The binder covers a patch on a resolvase/invertase-type recombinase catalytic domain from Nocardia, where a strand, neighboring loops and one face of a helix present greasy side chains among acidic ones.

Target: MTFLALGYLRTDVSRQQREWDEARIRSLARRLGYDLADTIACDADDPVQVQRLMETVHELDVEAVIVPTADHFDEHTVPAELIKVTDVITVAPEQTFARWSTGALPRHD

Starting nanobody: DVQLQESGGGLVQAGGSLRLSCAASGSILSFHMVGWWRQAPGKEREFVARINNNGVIYLADSVKGRFTISIDSAENTLALQMNRLKPEDTAVYYCFALRGRAYWGQGTQVTVSS

A model of the two together, with the target as the first chain:
């Protein structure tokens, strides 16, 4: 069974690179063997962006969220609450924040 | 606002067939993914089938070879053809569509008797 993934980006972070960021997400998803269902693009000031993403992850049993960089999250940090419910994968640098990690969350310097 | 409405459920004997349809208030081709989930009494919802906007189809292992998912763009509907039905296929079947968030129908009951 092919695992489902969602892309995520903020339009104020991608700016003019949005199409490139979407393409990088698709390319990584394909290389890692995910079925990329959608890339969700959000505006800078939507305070419920991660919460809505987590709702969709739950509703569809999404196995991974793929983002261009951690800069697309508040404080440039992959949210712990998101990692609890799904893997999070950054494209650049390529890094996986696995929900099955033991102990502390991975550093993302 | 997106509205999804399922139809075609009912009671059928094991080995029989049913065809479910899902009508969408907006263009069904505008969604990034559409499909079907089901929920049996006392169980969690489980995936049945989906079509991505690139035309790729995924089916749960339990229904491969028996169920077929399709889009009728002229009728603006999503269909699920269910053949060789088994009692374990008994569930409420929900249509879903994904565009920025997931939208769900109200569900249609399918009951397969032995």
């Amino acid at each position: 069974m092919t695992f489902l993934a969602l892309g995520y980006l903020r339009t104020d972070v991608s700016r003019q690179q949005r199409e490139w960021d979407e393409a990088r997400i698709r390319s990584l998803a394909r290389r890692l063997g995910y079925d990329l269902a959608d890339t969700i693009a959000c505006d800078a000031d939507d305070p419920v962006q991660v919460q809505r993403l987590m709702e969709t992850v739950h509703e569809l049993d999404v196995e991974a969220v793929i983002v261009p960089t951690a800069d697309h999250f508040d404080e440039h940090t992959v949210p712990a609450e998101l990692i609890k419910v799904t893997d999070v994968i950054t494209v650049a640098p390529e890094q996986t924040f696995a929900r099955w990690s033991t102990g502390a969350l991975p550093r993302h310097d | 606002d997106v509205q999804l409405q399922e139809s075609g459920g009912g009671l059928v004997q094991a080995g029989g067939s049913l065809r479910l349809s899902c009508a969408a208030s907006g263009s069904i081709l505008s969604f990034h993914m559409v499909g079907w989930w089901r929920q049996a009494p006392g169980k969690e919802r489980e995936f049945v089938a989906r079509i991505n906007n690139n035309g790729v189809i995924y089916l749960a292992d339990s229904v491969k070879g028996r169920f077929t998912i399709s889009i009728d763009s002229a009728e603006n509907t999503l269909a699920l053809q269910m053949n060789r039905l088994k009692p374990e296929d008994t569930a409420v079947y929900y249509c879903f569509a994904l565009r920025g968030r997931a939208y769900w129908g109200q569900g249609t009951q399918v009951t397969v008797s032995s």

Numbering runs sequentially along each chain, without an antibody scheme. Every structure here is computed, and every gain, loss or tie is an estimate rather than a measurement. Each round is compared with the parent sequence, the best design up to that point.

Q: What happens with Leu98Ile, in the binder's CDR3?

A: Computed binding goes down sharply. Leu98 rests against the target's Ala37, Asp38 and Leu60, while the isoleucine variant cannot be placed with confidence. The two side chains are equally large, so branching closer to the backbone probably spoils the fit.

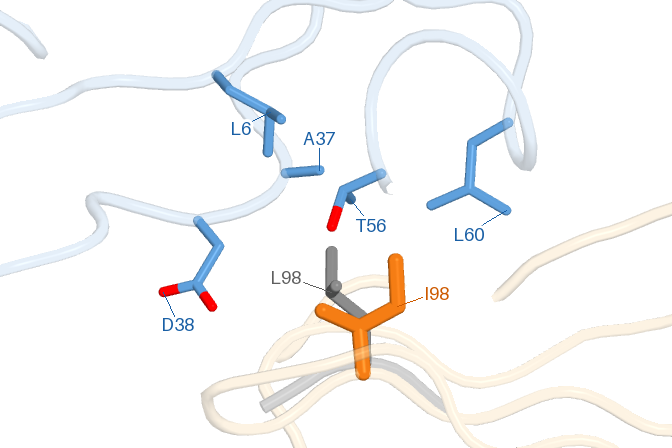
Leu98Ile laid onto the earlier pose, with the old side chain gray, the new one orange and target residues, including Ala37, Asp38 and Leu60, blue. Each close-up shows one of several predicted models, with close polar atoms joined by dashes; some don't hold up in repeat predictions, and the text doesn't count them.

Q: How does Asn54Asp, in CDR2, fare?

A: It ranks lower. Neither side chain keeps a steady hold on the target. Added negative charge may be unwelcome near an acidic patch in this particular sequence, but the contacts offer no explanation.

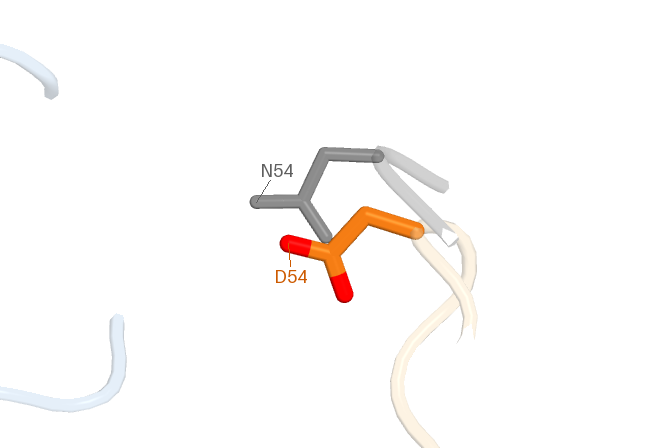
Asn54Asp, with no target residue near enough to draw.

Q: What about Gly55Glu, next door?

A: Predicted affinity is higher, and this becomes the parent sequence. Position 55 makes no lasting target contact before or after, but the binder's Arg50 now leans on the target's Leu4. The benefit may be indirect, through the shape of CDR2.

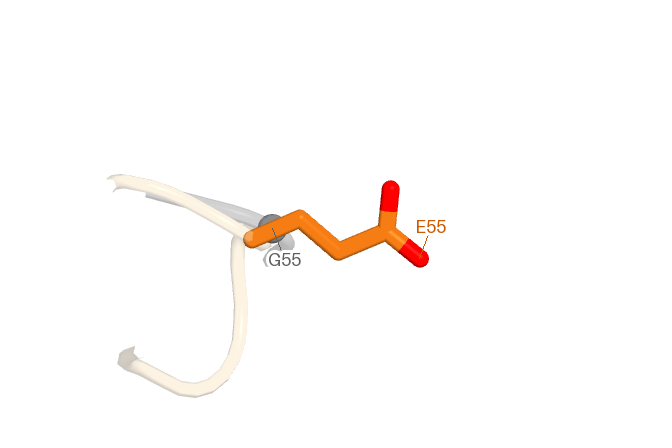
Gly55Glu, with no target residue within drawing range.

Q: What does Met33Ile/Tyr58Arg do?

A: The pair is computed to be strongly unfavorable. In the parent sequence, Met33 in CDR1 touches the target's Leu4 and Ala37, and Tyr58 in CDR2 lies against its Thr2 and Asp35. The variant has no reliable bound arrangement. Trading a flexible chain for a branched one, or a ring for a charge, could each disturb packing, and this round cannot separate them.

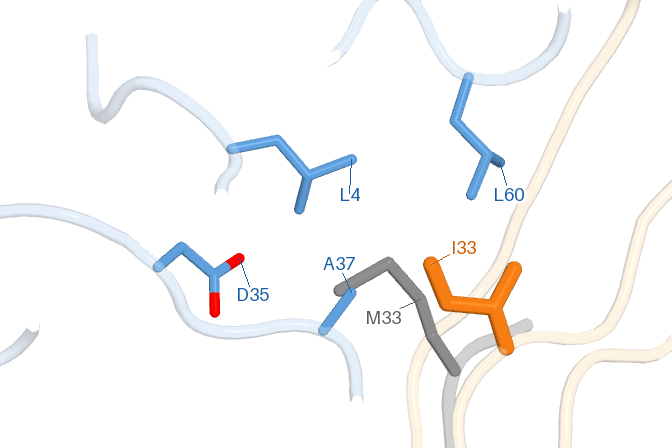
Met33Ile beside target Leu4, Asp35, Ala37 and Leu60.

Q: Where does Phe96Trp/Leu98Trp, both in CDR3, leave the design?

A: It is much less likely to bind, by the model. Both original side chains meet the target's Leu60, with Leu98 also reaching Ala37 and Asp38, and the double tryptophan yields no trustworthy complex. Crowding is plausible, though neither ring can be singled out.

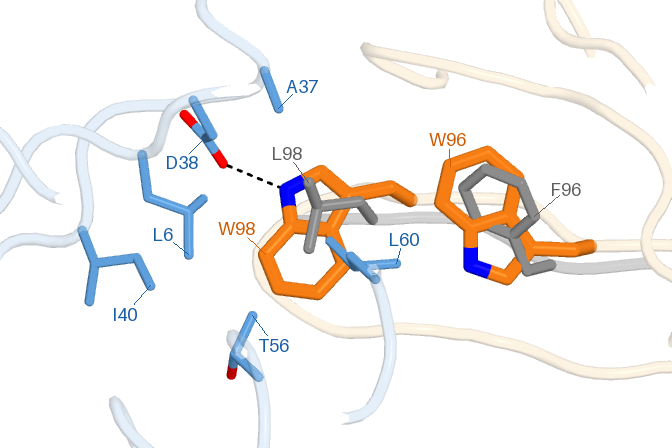
Phe96Trp/Leu98Trp among target residues including Ala37, Asp38 and Leu60.

Q: What comes of Met33Gln?

A: Predicted affinity is far lower. Glutamine keeps the contact with the target's Ala37 and hydrogen-bonds to Asp35, but gives up Leu4. The binder's Arg50 also loses its hydrogen bond to the backbone of target Thr2. The new polar bond apparently cannot replace methionine's greasy fit.

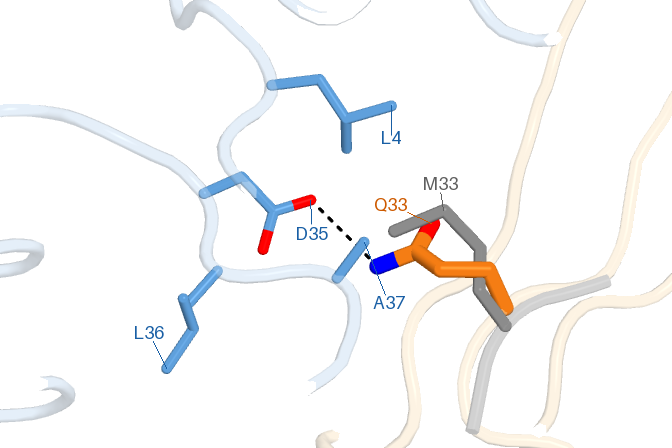
Met33Gln near target Leu4, Asp35 and Ala37.

Q: How does the model judge Glu55Gly/Arg101Gly?

A: It ranks far lower, with no dependable placement on the target. Glu55 has no steady contact to lose, whereas Arg101 in CDR3 lies against the target's Arg52. Undoing the earlier gain probably costs something, and glycine may loosen CDR3, but their shares are unknown.

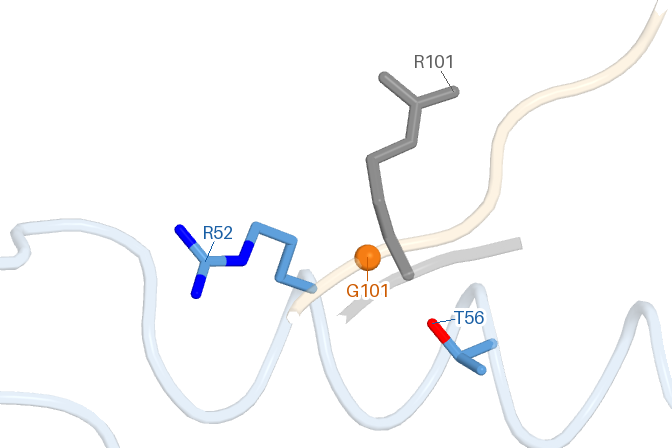
Arg101Gly near target Arg52 and Thr56.

Q: And Phe96Tyr/Arg99Tyr, within CDR3?

A: Computed binding drops steeply. The binder's Phe96 sits on target Leu60 and its Arg99 only grazes Asp38, while the variant's position is too uncertain to read contacts from. A hydroxyl beside a leucine could be costly, as could a new ring at 99.

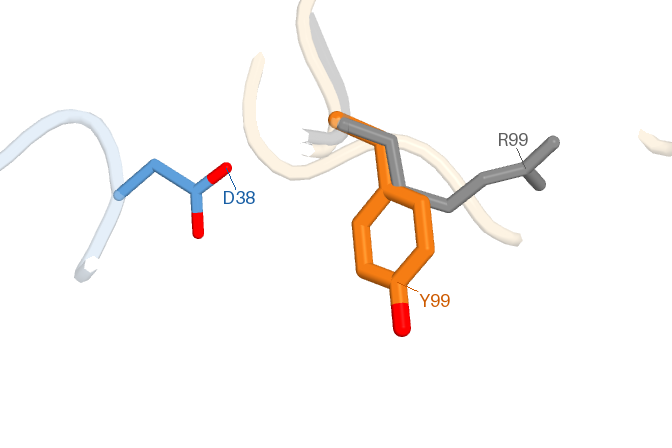
Arg99Tyr laid onto the earlier pose, near target Asp38.

Q: What is the effect of Asn53Ser, in CDR2?

A: It is computed to be unfavorable. Neither residue engages the target consistently, and the binder's Ala102 even gains contact with target Leu60. These contacts do not account for the decline.

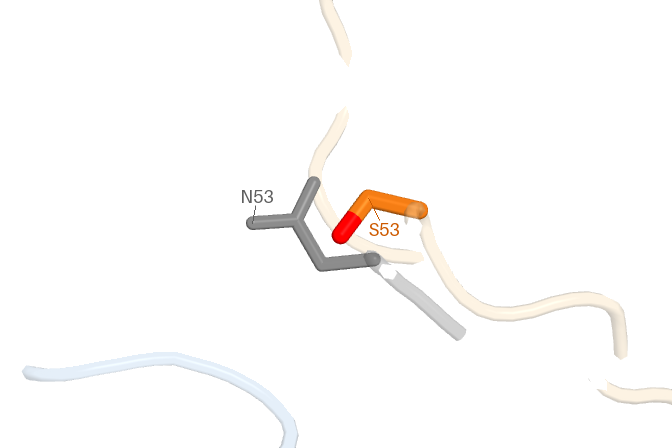
Asn53Ser, with no target residue close enough to show.

Q: What follows from Arg101Thr/Ala102Leu, in CDR3?

A: Computed binding goes up, and both mutations enter the parent sequence. Ala102 only brushes the target helix, whereas leucine settles against its Thr56, Glu59 and Leu60. Thr101 hardly reaches the target's Arg52, where arginine had put one positive charge beside another. Elsewhere, the binder's Asn52 gains packing against target Asp35, and its Leu98 lets go of Leu60. Fuller coverage of the helix and less repulsion are both plausible causes, and neither is tested alone.

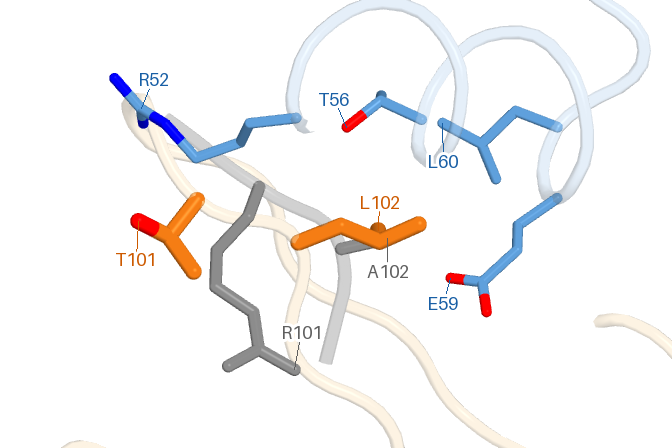
Arg101Thr/Ala102Leu beside target Arg52, Thr56, Glu59 and Leu60.

Q: How does Leu98Ile fare in this parent sequence?

A: It again ranks far lower. Leu98 now contacts the target's Ala37 and Asp38, and isoleucine once more leaves the complex unresolved. The same result in two backgrounds suggests that leucine's shape matters here, beyond its greasiness.

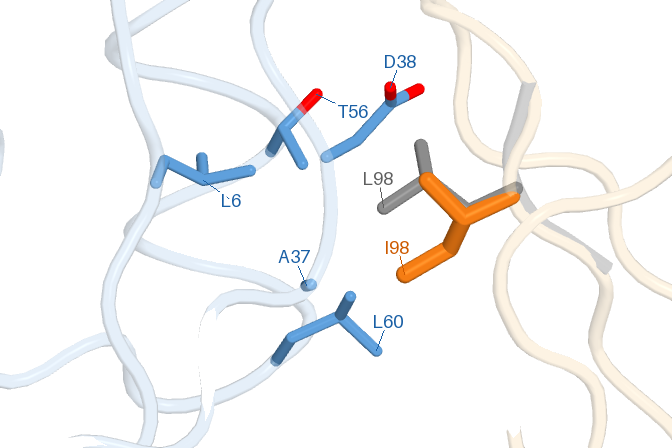
Leu98Ile superposed on the earlier pose, near target residues including Ala37 and Asp38.

Q: What does Met33Tyr bring?

A: The design is far less likely to bind, by the model. Tyrosine preserves methionine's contacts with the target's Leu4 and Ala37 and adds a hydrogen bond to Asp35. However, the binder's Asn52 stops packing against Asp35, and its Leu98 leaves Ala37. The rigid ring seems to fit at its neighbors' expense.

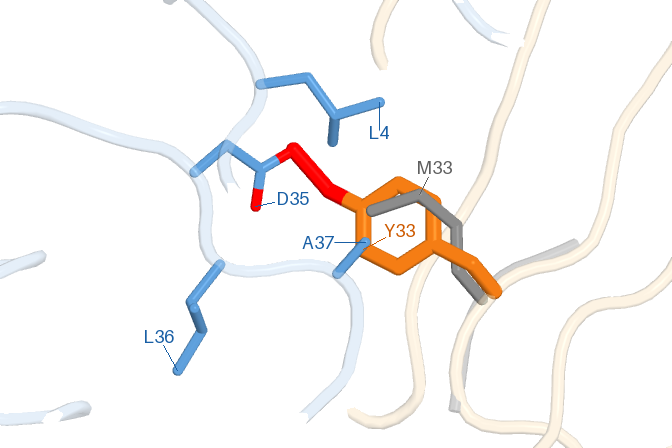
Met33Tyr beside target Leu4, Asp35 and Ala37.

Q: What does Asn54Asp do in the current background?

A: Predicted affinity is higher, and the mutation joins the parent sequence. Asn54 skims the target's Arg30, but aspartate makes no steady contact. Attraction to that arginine from a distance is conceivable, although the contacts do not explain the gain. The same mutation ranked lower before positions 55, 101 and 102 changed, so its effect appears to depend on context.

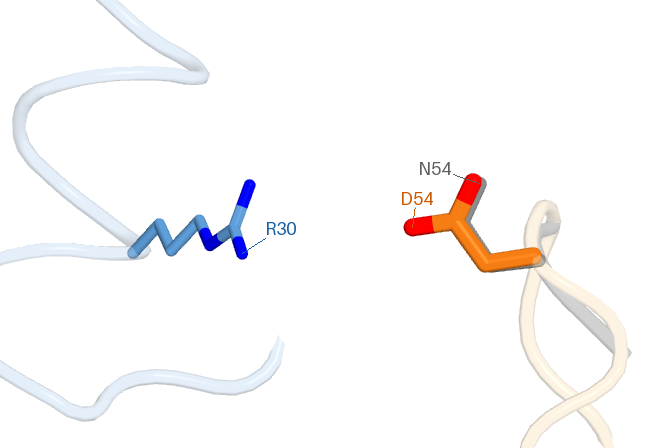
Asn54Asp near target Arg30.

Q: What about Arg99Ser, in CDR3?

A: Computed binding is essentially unchanged, and the parent sequence keeps its arginine. Both side chains make only glancing contact with the target's Asp38. Opposite charges can evidently be neighbors without contributing much.

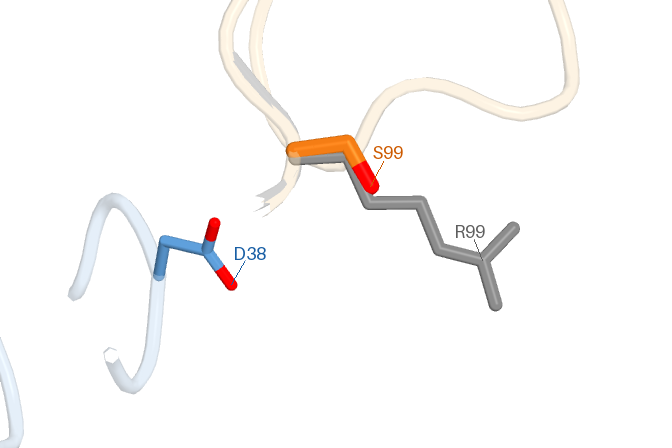
Arg99Ser near target Asp38.

Q: How does Asn52Arg/Phe96Met, spanning CDR2 and CDR3, turn out?

A: It is computed to be highly unfavorable. At binder position 52, a salt bridge replaces the hydrogen bond to target Asp35, and Met96 still touches Leu60. In the framework, though, Trp37 loses the target's Asp61, and Arg45 loses its hydrogen bond to the backbone of Glu59. The salt bridge does not rescue the pair, and the blame cannot be divided.

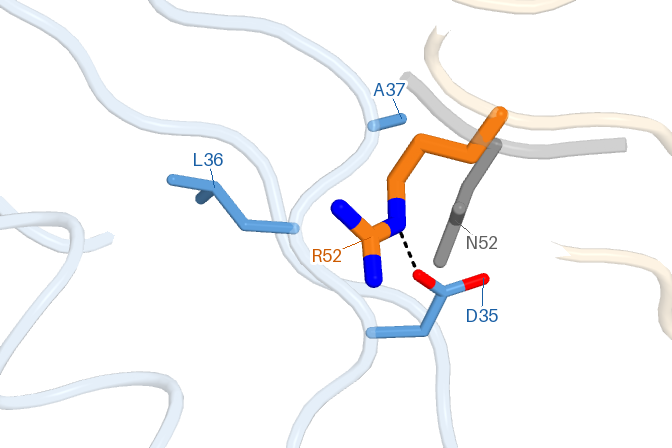
Asn52Arg beside target Asp35, Leu36 and Ala37.

Q: What happens with Phe96Leu alone?

A: Computed binding goes down. Leucine still meets the target's Leu60, but the binder's Met33 trades Leu4 for Leu60, and the same Trp37 and Arg45 contacts disappear. Those framework losses accompany both nonaromatic replacements, suggesting that the phenyl ring helps seat the binder on the helix.

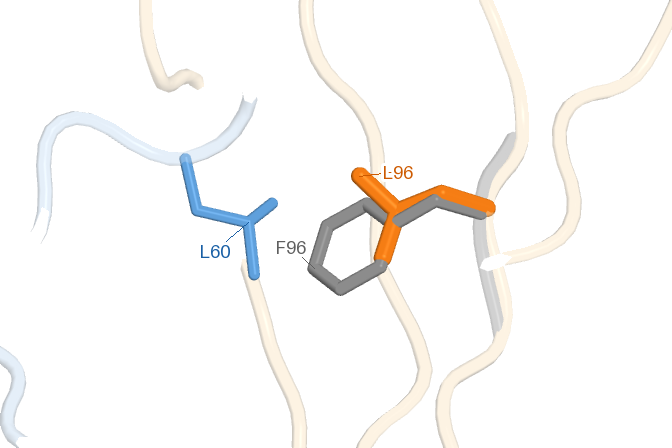
Phe96Leu beside target Leu60.

Q: What is the result of Asn52Gln/Leu98Tyr?

A: Predicted affinity is much lower. The binder's Asn52 hydrogen-bonds to target Asp35 and its Leu98 nestles against Ala37 and Asp38, but the variant has no convincing docked arrangement. Both replacements are larger and may overfill their sites. Leu98's earlier sensitivity makes it a suspect, without clearing position 52.

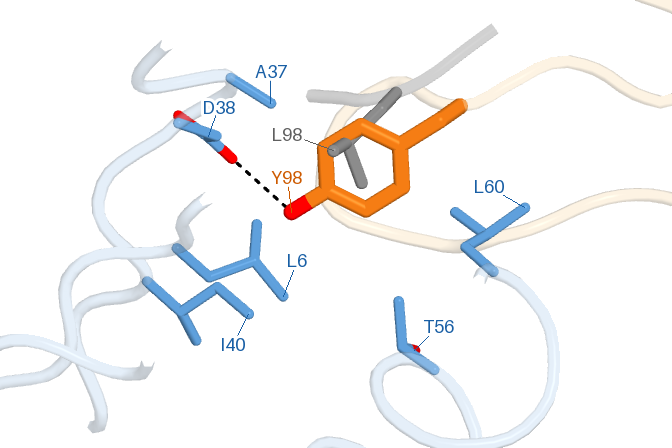
Leu98Tyr among target residues including Ala37, Asp38 and Leu60.

Q: How does Met33Tyr behave with Asp54 in place?

A: It still ranks far lower. Like methionine, the ring touches the target's Leu4 and Ala37, this time without a hydrogen bond to Asp35. The binder's Arg50 comes away from Leu4, and its Asn52 no longer packs against Asp35. Again tyrosine appears to unsettle its neighbors.

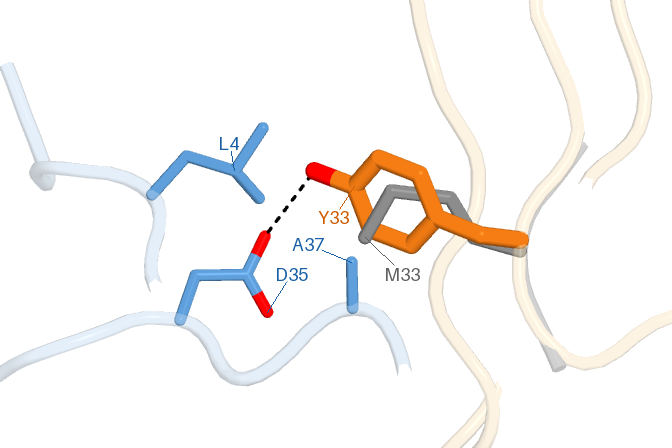
Met33Tyr near target Leu4, Asp35 and Ala37.

Q: What does Arg50Tyr, in CDR2, do?

A: The design is less likely to bind, by the model. Arg50 forms a salt bridge with the target's Asp35, hydrogen-bonds to the backbone of Thr2, and lies against Leu4 and Asp35. Tyrosine retains Leu4 and hydrogen-bonds to Asp35, but the charge pairing and backbone bond are gone, which probably explains the loss.

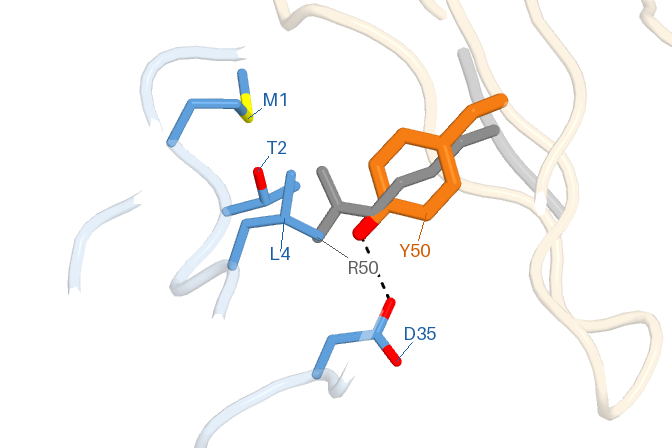
Arg50Tyr beside target Met1, Thr2, Leu4 and Asp35.

The best design carries Asn54Asp/Gly55Glu/Arg101Thr/Ala102Leu. It ranks far higher than the starting nanobody, and its interface is predicted with confidence.

Final sequence: DVQLQESGGGLVQAGGSLRLSCAASGSILSFHMVGWWRQAPGKEREFVARINNDEVIYLADSVKGRFTISIDSAENTLALQMNRLKPEDTAVYYCFALRGTLYWGQGTQVTVSS

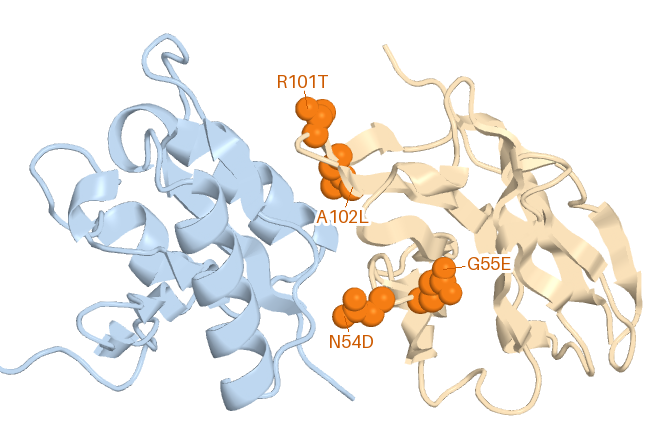
The final complex, with the target pale blue, the binder pale orange and side chains that differ from the start as orange spheres.

What, then, does this target want from a binder? On its strand and adjoining loops, the predictions favor nonpolar side chains of particular shapes: a flexible Met33 against target Leu4 and Ala37, and Leu98 against Ala37 and Asp38. For the target's Asp35 they favor Arg50, whose long, charged side chain also reaches the Thr2 backbone. The binder's Asn52 and Tyr58 attend the same aspartate, though neither is changed alone. Its His32 and Gly100 backbone hydrogen-bond to target Asp38, and both go untested.

Along the target's helix, around Glu59 and Leu60, the modelled interface favors a hydrophobic cover from Phe96 and Leu102, supported by framework Trp37 and Trp104, with a small, neutral Thr101 near target Arg52. The evidence for 101 and 102 applies to them as a pair. Binder position 99 tolerates serine, while the acidic residues at 54 and 55 help without steady contacts, and Asp54 only in the later background.

The predictions argue against polar or bulky replacements for Met33, reshaping Leu98, shrinking Phe96 and removing the charge of Arg50. Above all, they discourage buying a new hydrogen bond or salt bridge at the cost of the packing around it.